# Shaping a minibinder against a bacterial DUF4258 domain-containing protein

The target, a bacterial DUF4258 domain-containing protein (possibly one domain of it): MESQREKVLETITEAELIQKGDFGEFVAFRFYEKSPLSSKYLAVVYKEIADSDGFVITAYYTSKPSDRRQIIWKP

The starting design, a 92-residue minibinder: ESLRELLEDFFSAIFSAMLGDDDGHDKVAKASLELMKEITKKNLKEVLRVERTVAGEMAKEYAEEYGYSEDDILEHFSNSFEITLENVLALQ

Predicted structure:
Amino acid sequence: MESQREKVLETITEAELIQKGDFGEFVAFRFYEKSPLSSKYLAVVYKEIADSDGFVITAYYTSKPSDRRQIIWKP
Amino acid sequence: ESLRELLEDFFSAIFSAMLGDDDGHDKVAKASLELMKEITKKNLKEVLRVERTVAGEMAKEYAEEYGYSEDDILEHFSNSFEITLENVLALQ
Repeated sequence: MESQREKVLETITEAELIQKGDFGEFVAFRFYEKSPLSSKYLAVVYKEIADSDGFVITAYYTSKPSDRRQIIWKP
Repeated sequence: ESLRELLEDFFSAIFSAMLGDDDGHDKVAKASLELMKEITKKNLKEVLRVERTVAGEMAKEYAEEYGYSEDDILEHFSNSFEITLENVLALQ
């Protein structure tokens, strides 16, 4: 059984979309067909420390990415 | 109370983002950053106690209002909180 931590790591490393927030954070999104409340994206909020290093702030499921935030990465 | 209000804001934001409200993502980012500022090793027992109460109360309210499973909402809230907690403690 895959843990929530494994999904968080998978989302960061295999993100389908990364957006930049207004508070200096980044949010990585990955779609999961099997989620607690229906098929949803897992959103992982993180900040960069230096170079390509960072830390996770939180993660949550959402029906869609932001309509207004800047997309900084797309496959 | 400040801690209770922070947790209410956090769970409210999580639920709003789950529904796809456009401002939900901003609310989650803001609420989680504010919550992280208040959590320390010194107040951890109080944080856990208040979190359990608030998450349970709000999951019940949202389940009744929106017709979701109370246990599913509670699991959703708890997973997001646990991630936030683990990371803030790792930084200390």

The site centred on a target strand running from F55 to T62. Around it lay the target's L37, a patch formed by F23 and E25, and a charged loop from S63 to R69. Binder helix 4 followed the strand, helix 1 reached the target's Y60 and L37, and helix 2 spanned the loop, the strand and the patch.

All structures and all effects of sequence changes here came from computational prediction, not measurement. Each mutant was made from the best design so far and compared with it.

## Helices 2 and 4 across the site

The first mutant combined H25R and A29S in helix 2 and was predicted to bind worse. Binder H25 had nestled among the target's F29, Y60, T62, P65 and S66, hydrogen bonding to Y60. Arginine bonded to T62 instead, lost F29 and P65, and brought positive charge near the target's K64. Binder S29 gained a hydrogen bond to the target's E25 but let go of F23. The compact ring probably suited this niche better, although either replacement could have been responsible.

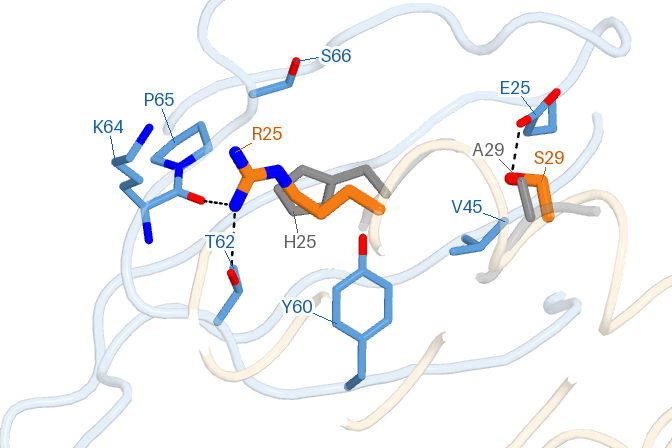
H25R and A29S near target E25, Y60, T62 and K64, with old side chains gray, new ones orange and target residues blue. In every panel, a dashed line is a polar contact in that particular model; only those that persist from model to model count as bonds in the text.

E34D in helix 2 with N87T in helix 4 was predicted to bind better, and both were carried forward. Binder position 34 made no lasting target contact in either form. At 87, threonine kept asparagine's packing and hydrogen bond to the backbone of target V56, and added packing against F55. Offering both a hydroxyl and a methyl group to a hydrophobic strand is the likelier source of the gain, though N87T was never tried alone.

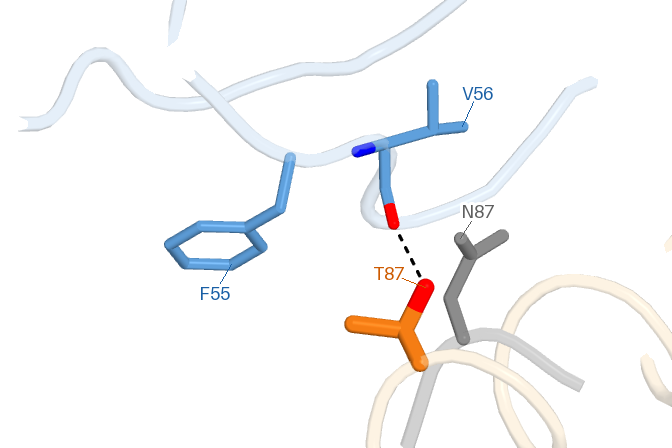
N87T beside target F55 and V56.

Pairing D22H in helix 2 with D72L in helix 4 left predicted binding about the same, and neither was kept. Histidine removed a negative charge near the target's D67 and rested against R68. Leucine lay against the target's L37, as aspartate had. Both looked chemically reasonable, yet together they brought no clear benefit.

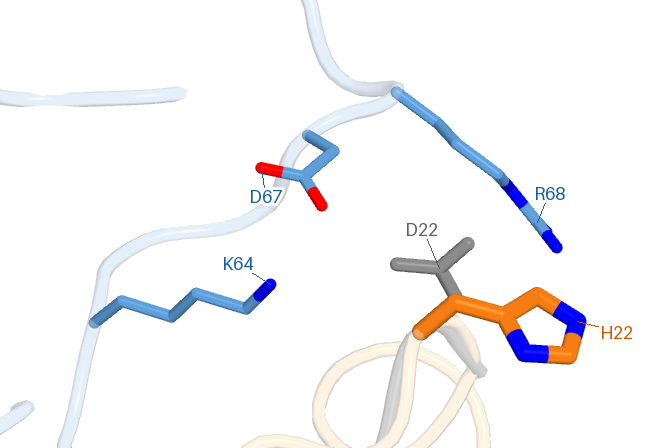
D22H beside target K64, D67 and R68.

## Helices 1 and 2 and the target's loops

With K30F in helix 2, the design was predicted to bind far worse. Lysine had lain against the target's F23, presumably through the hydrocarbon part of its side chain. A second aromatic ring might seem a natural partner, but the mutant could not be placed reliably on the target, so there were no new contacts to explain the drop.

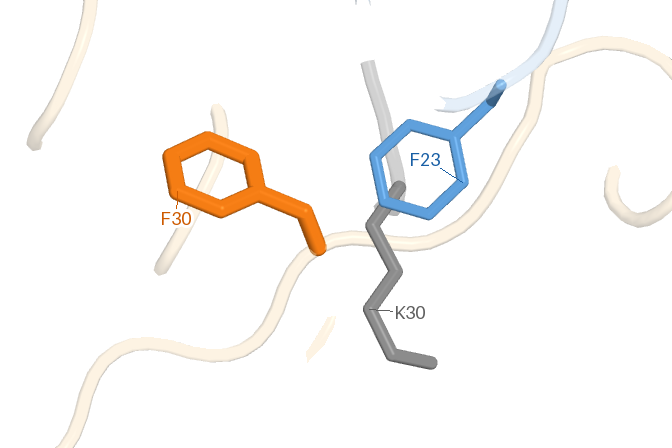
K30F near target F23, with the mutant laid onto the earlier design's pose.

F10Q in helix 1 plus D23L in helix 2 was also predicted to bind far worse. Binder F10 had only grazed the target's T58, as had binder D23 the target's R68, and the mutant had no dependable binding position. Such light contacts explain little. Losing phenylalanine may have disturbed the binder's own packing, or losing aspartate may have weakened attraction to the loop's arginines.

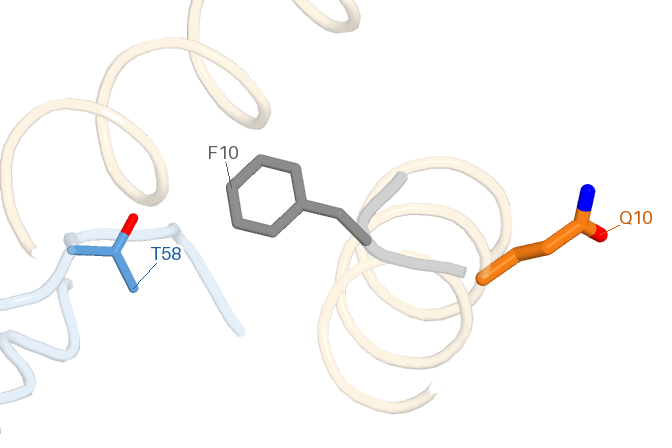
F10Q near target T58, with the mutant superimposed on the earlier design's pose.

The mutant carrying M18H in helix 1 and H76L in helix 4 was predicted to bind worse. Binder H18 still touched the target's L37 and hydrogen bonded to S39, but methionine's backbone-to-backbone bond with S63 was gone. Binder L76 retained the target's L37 and Y61 while losing Y60. Either loss could have loosened the grip on this end of the strand.

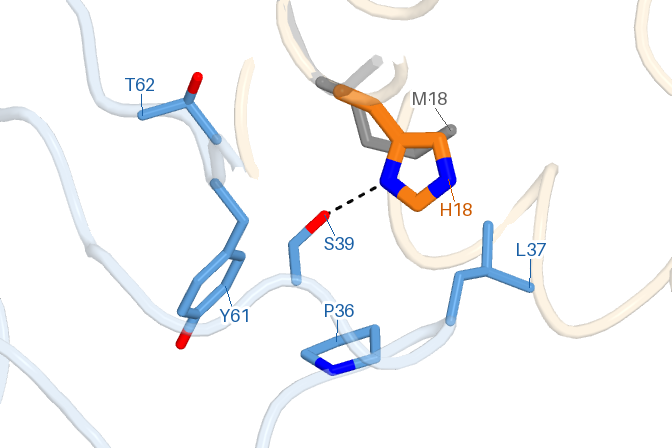
M18H among target L37, S39, Y61 and T62.

L19K in helix 1 together with D22S made no appreciable difference to predicted binding and was not retained. Binder L19 had bonded through its backbone to the target's S63, which lysine only brushed. Serine removed the charge near the target's D67 but found no stable partner, while binder S32 gained packing on target T58. Small gains and losses may have cancelled.

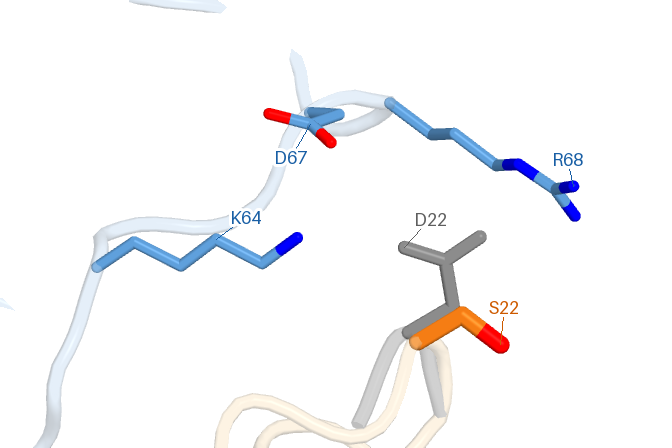
D22S near target K64, D67 and R68.

## The middle of helix 2, between target F23 and the strand

A29Q was predicted to bind worse. Alanine had fitted against the target's F23 and E25. Glutamine kept E25 and reached R69 with a hydrogen bond, but binder positions 29, 30 and 33 all lost F23, while S32 and L33 settled against the target strand. The longer side chain apparently changed how the helix sat, at a cost the new bond did not repay.

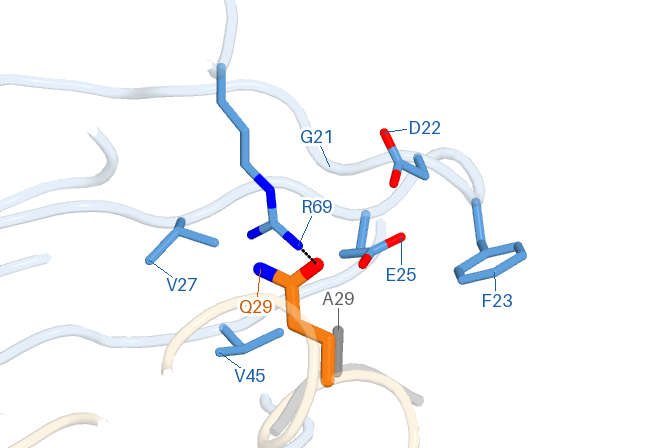
A29Q among target F23, E25, V45 and R69.

Combining V28R in helix 2 with T87V gave a mutant predicted to bind far worse. Arginine still lay against the target's Y60, but the binder shifted, and its I14 and A17 both came off that ring. Valine at 87, similar to threonine in shape but without the hydroxyl, lost the bond to the target's V56 backbone and the contact with F55. A bulky charge in the packing around Y60 and a missing strand bond were both plausible causes.

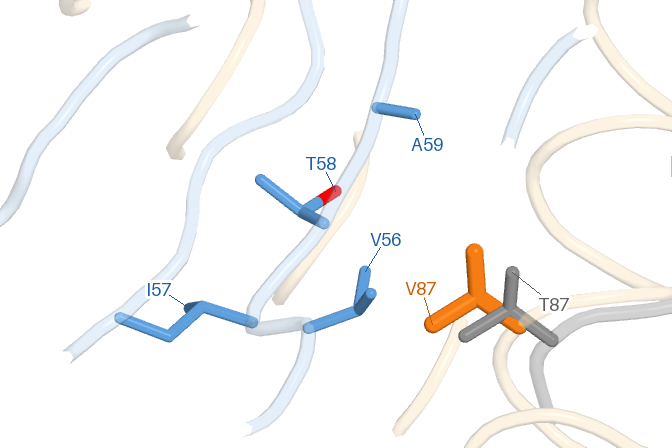
T87V near target V56, I57, T58 and A59, with the old binder laid onto the new pose.

The single replacement L33K was predicted to bind worse. Leucine had rested on the target's F23, whereas lysine held no consistent contact, and binder A29 lost the target's E25. This spot seemed to prefer a branched hydrophobic side chain to a flexible, charged one.

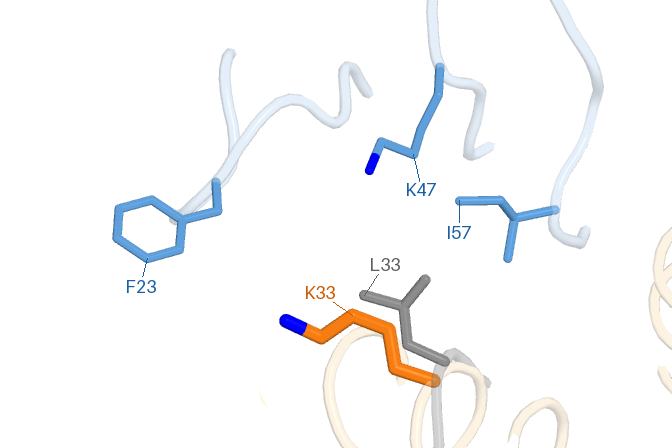
L33K near target F23, K47 and I57.

For A29R, the prediction was again worse binding. Arginine formed a salt bridge with the target's E25 and touched V45, but also approached the positive R69. As with glutamine, binder positions 29, 30 and 33 all left the target's F23, and here binder H76 lost Y60 as well. The two single replacements suggested that small size mattered more at 29 than an added polar bond.

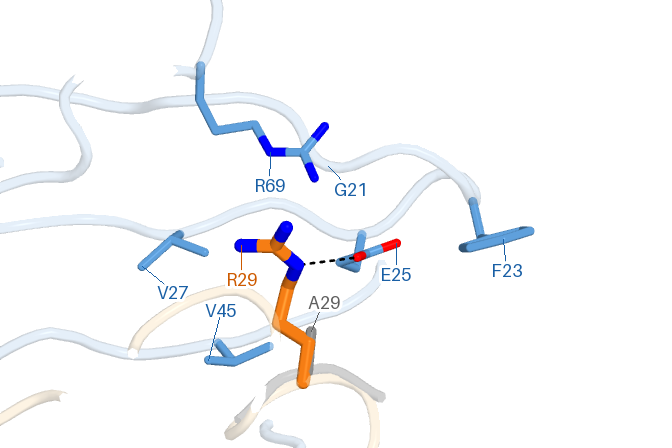
A29R among target F23, E25, V45 and R69.

K30W was predicted to bind about as well as the best design so far, so lysine stayed. Tryptophan preserved the contact with the target's F23. Elsewhere, binder G20 and D22 gained bonds to the charged loop, while M18, H25 and A29 each gave up a contact. Since this larger ring was tolerated, neither bulk nor aromatic character alone explained the K30F result.

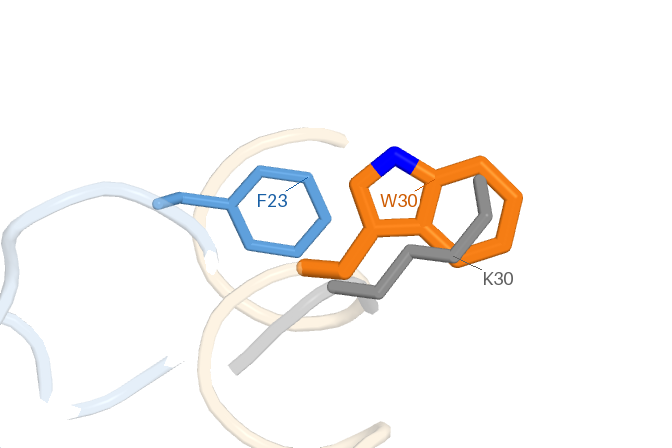
K30W beside target F23.

S32A was predicted to bind better and was carried forward. Serine had only skimmed the target's I57 and T58, whereas alanine packed against T58, as binder F10 now did too. Binder G20 and D22 gained hydrogen bonds to the target's K64 and D67, although A29 and L33 left target F23 and H25 left target F29. Removing a hydroxyl that had no bonding partner on the target probably let the helix sit more snugly on the strand. Alanine also favors helix formation.

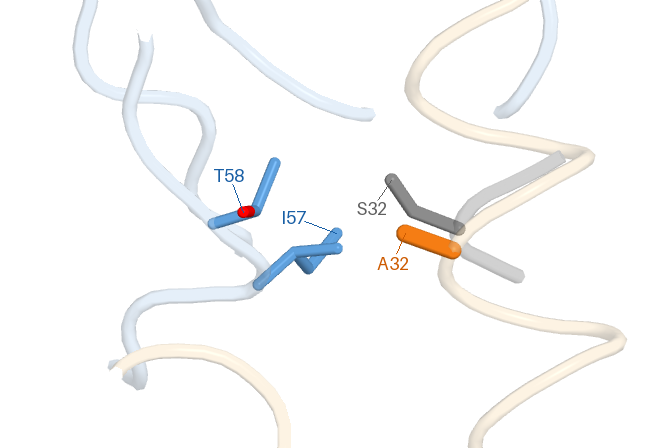
S32A beside target I57 and T58.

## The charged loop and the strand backbone

D22G, at the start of helix 2, was predicted to bind worse. In the design containing A32, binder D22 formed a salt bridge with the target's K64, bonded to the D67 backbone and leaned on D67 and R68. Glycine did none of this, and binder L19, G20 and D23 lost loop interactions too. The earlier histidine and serine replacements came in pairs and when D22 was less engaged, which may explain their tolerance. Glycine's flexibility could also have frayed the helix.

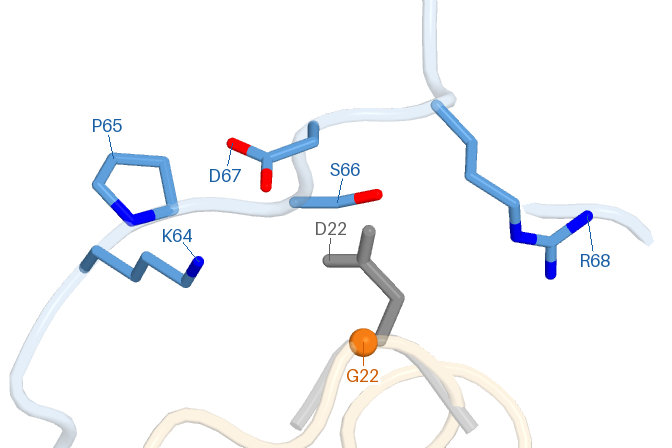
D22G beside the target loop from K64 to R68.

In helix 4, S80D was predicted to bind worse. Serine's hydroxyl had hydrogen bonded to the backbone of target A59. Aspartate kept the main-chain bond to the target's T58 and touched Y60, but lost the A59 bond, and binder G20 lost its bond to target S63. A larger, charged group that normally cannot donate a hydrogen bond was probably a poor fit so close to the strand.

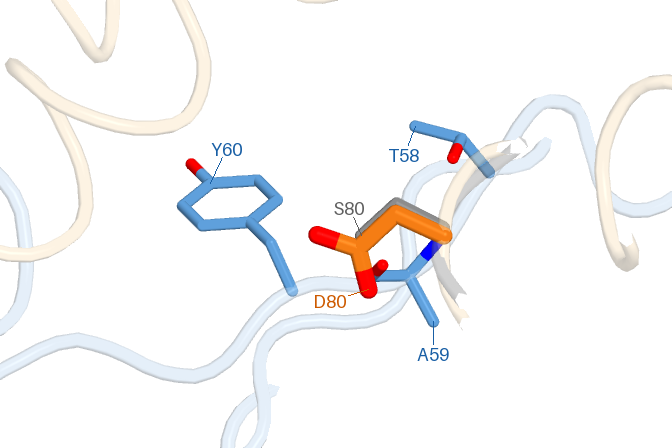
S80D beside target T58, A59 and Y60.

D72W with T87K, both in helix 4, was predicted to bind worse. Tryptophan contacted the target's L37, just as aspartate and leucine had. Lysine kept the target's F55 but lost both packing and hydrogen bonding at V56, and binder F10 came off target T58. The missing V56 bond echoed T87V, though each came with a second replacement.

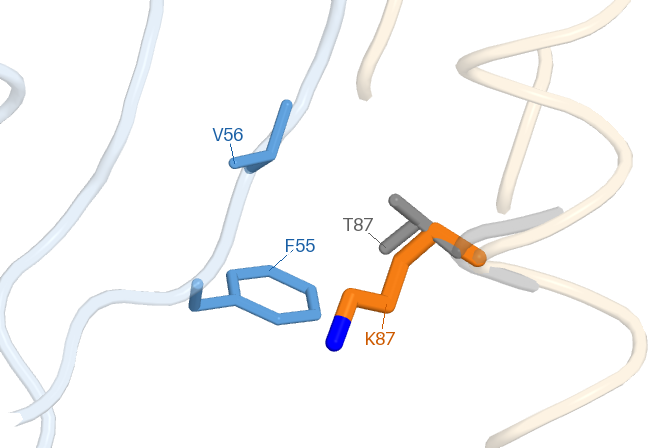
T87K beside target F55 and V56.

## The whole interface

The best design overall carried E34D, N87T and S32A. It was predicted to bind far better than the starting design, with a confidently modelled interface.

Its sequence: ESLRELLEDFFSAIFSAMLGDDDGHDKVAKAALDLMKEITKKNLKEVLRVERTVAGEMAKEYAEEYGYSEDDILEHFSNSFEITLETVLALQ

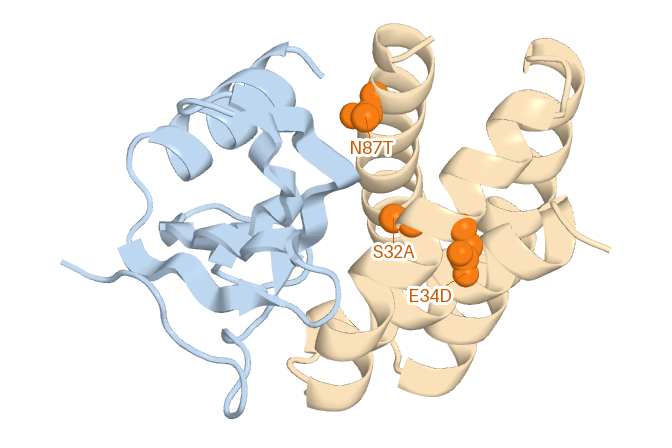
The final complex, with the target pale blue, the binder pale orange and the side chains changed by S32A, E34D and N87T as orange spheres.

The predictions favored a binder fitted closely to the target's central strand. Along helix 4, that meant small, neutral hydrogen bonders: serine at 80 for the target's A59 backbone and, probably, threonine at 87 for V56 and F55. The target's Y60 was surrounded by the binder's nonpolar I14, A17 and V28 and its histidines at 25 and 76, although replacements there were only tried in pairs.

On helix 2, the predictions favored alanine at 29 and 32, a hydrophobic residue at 33, and retaining the aspartates facing the target's K64, R68 and R69. Position 30 accepted lysine or tryptophan but not phenylalanine. They argued against long side chains at 29, lysine at 33, aspartate at 80 and glycine at 22, and more tentatively against arginine at 25 or 28, disturbing binder F10 or M18, and giving up the hydrogen bond at 87.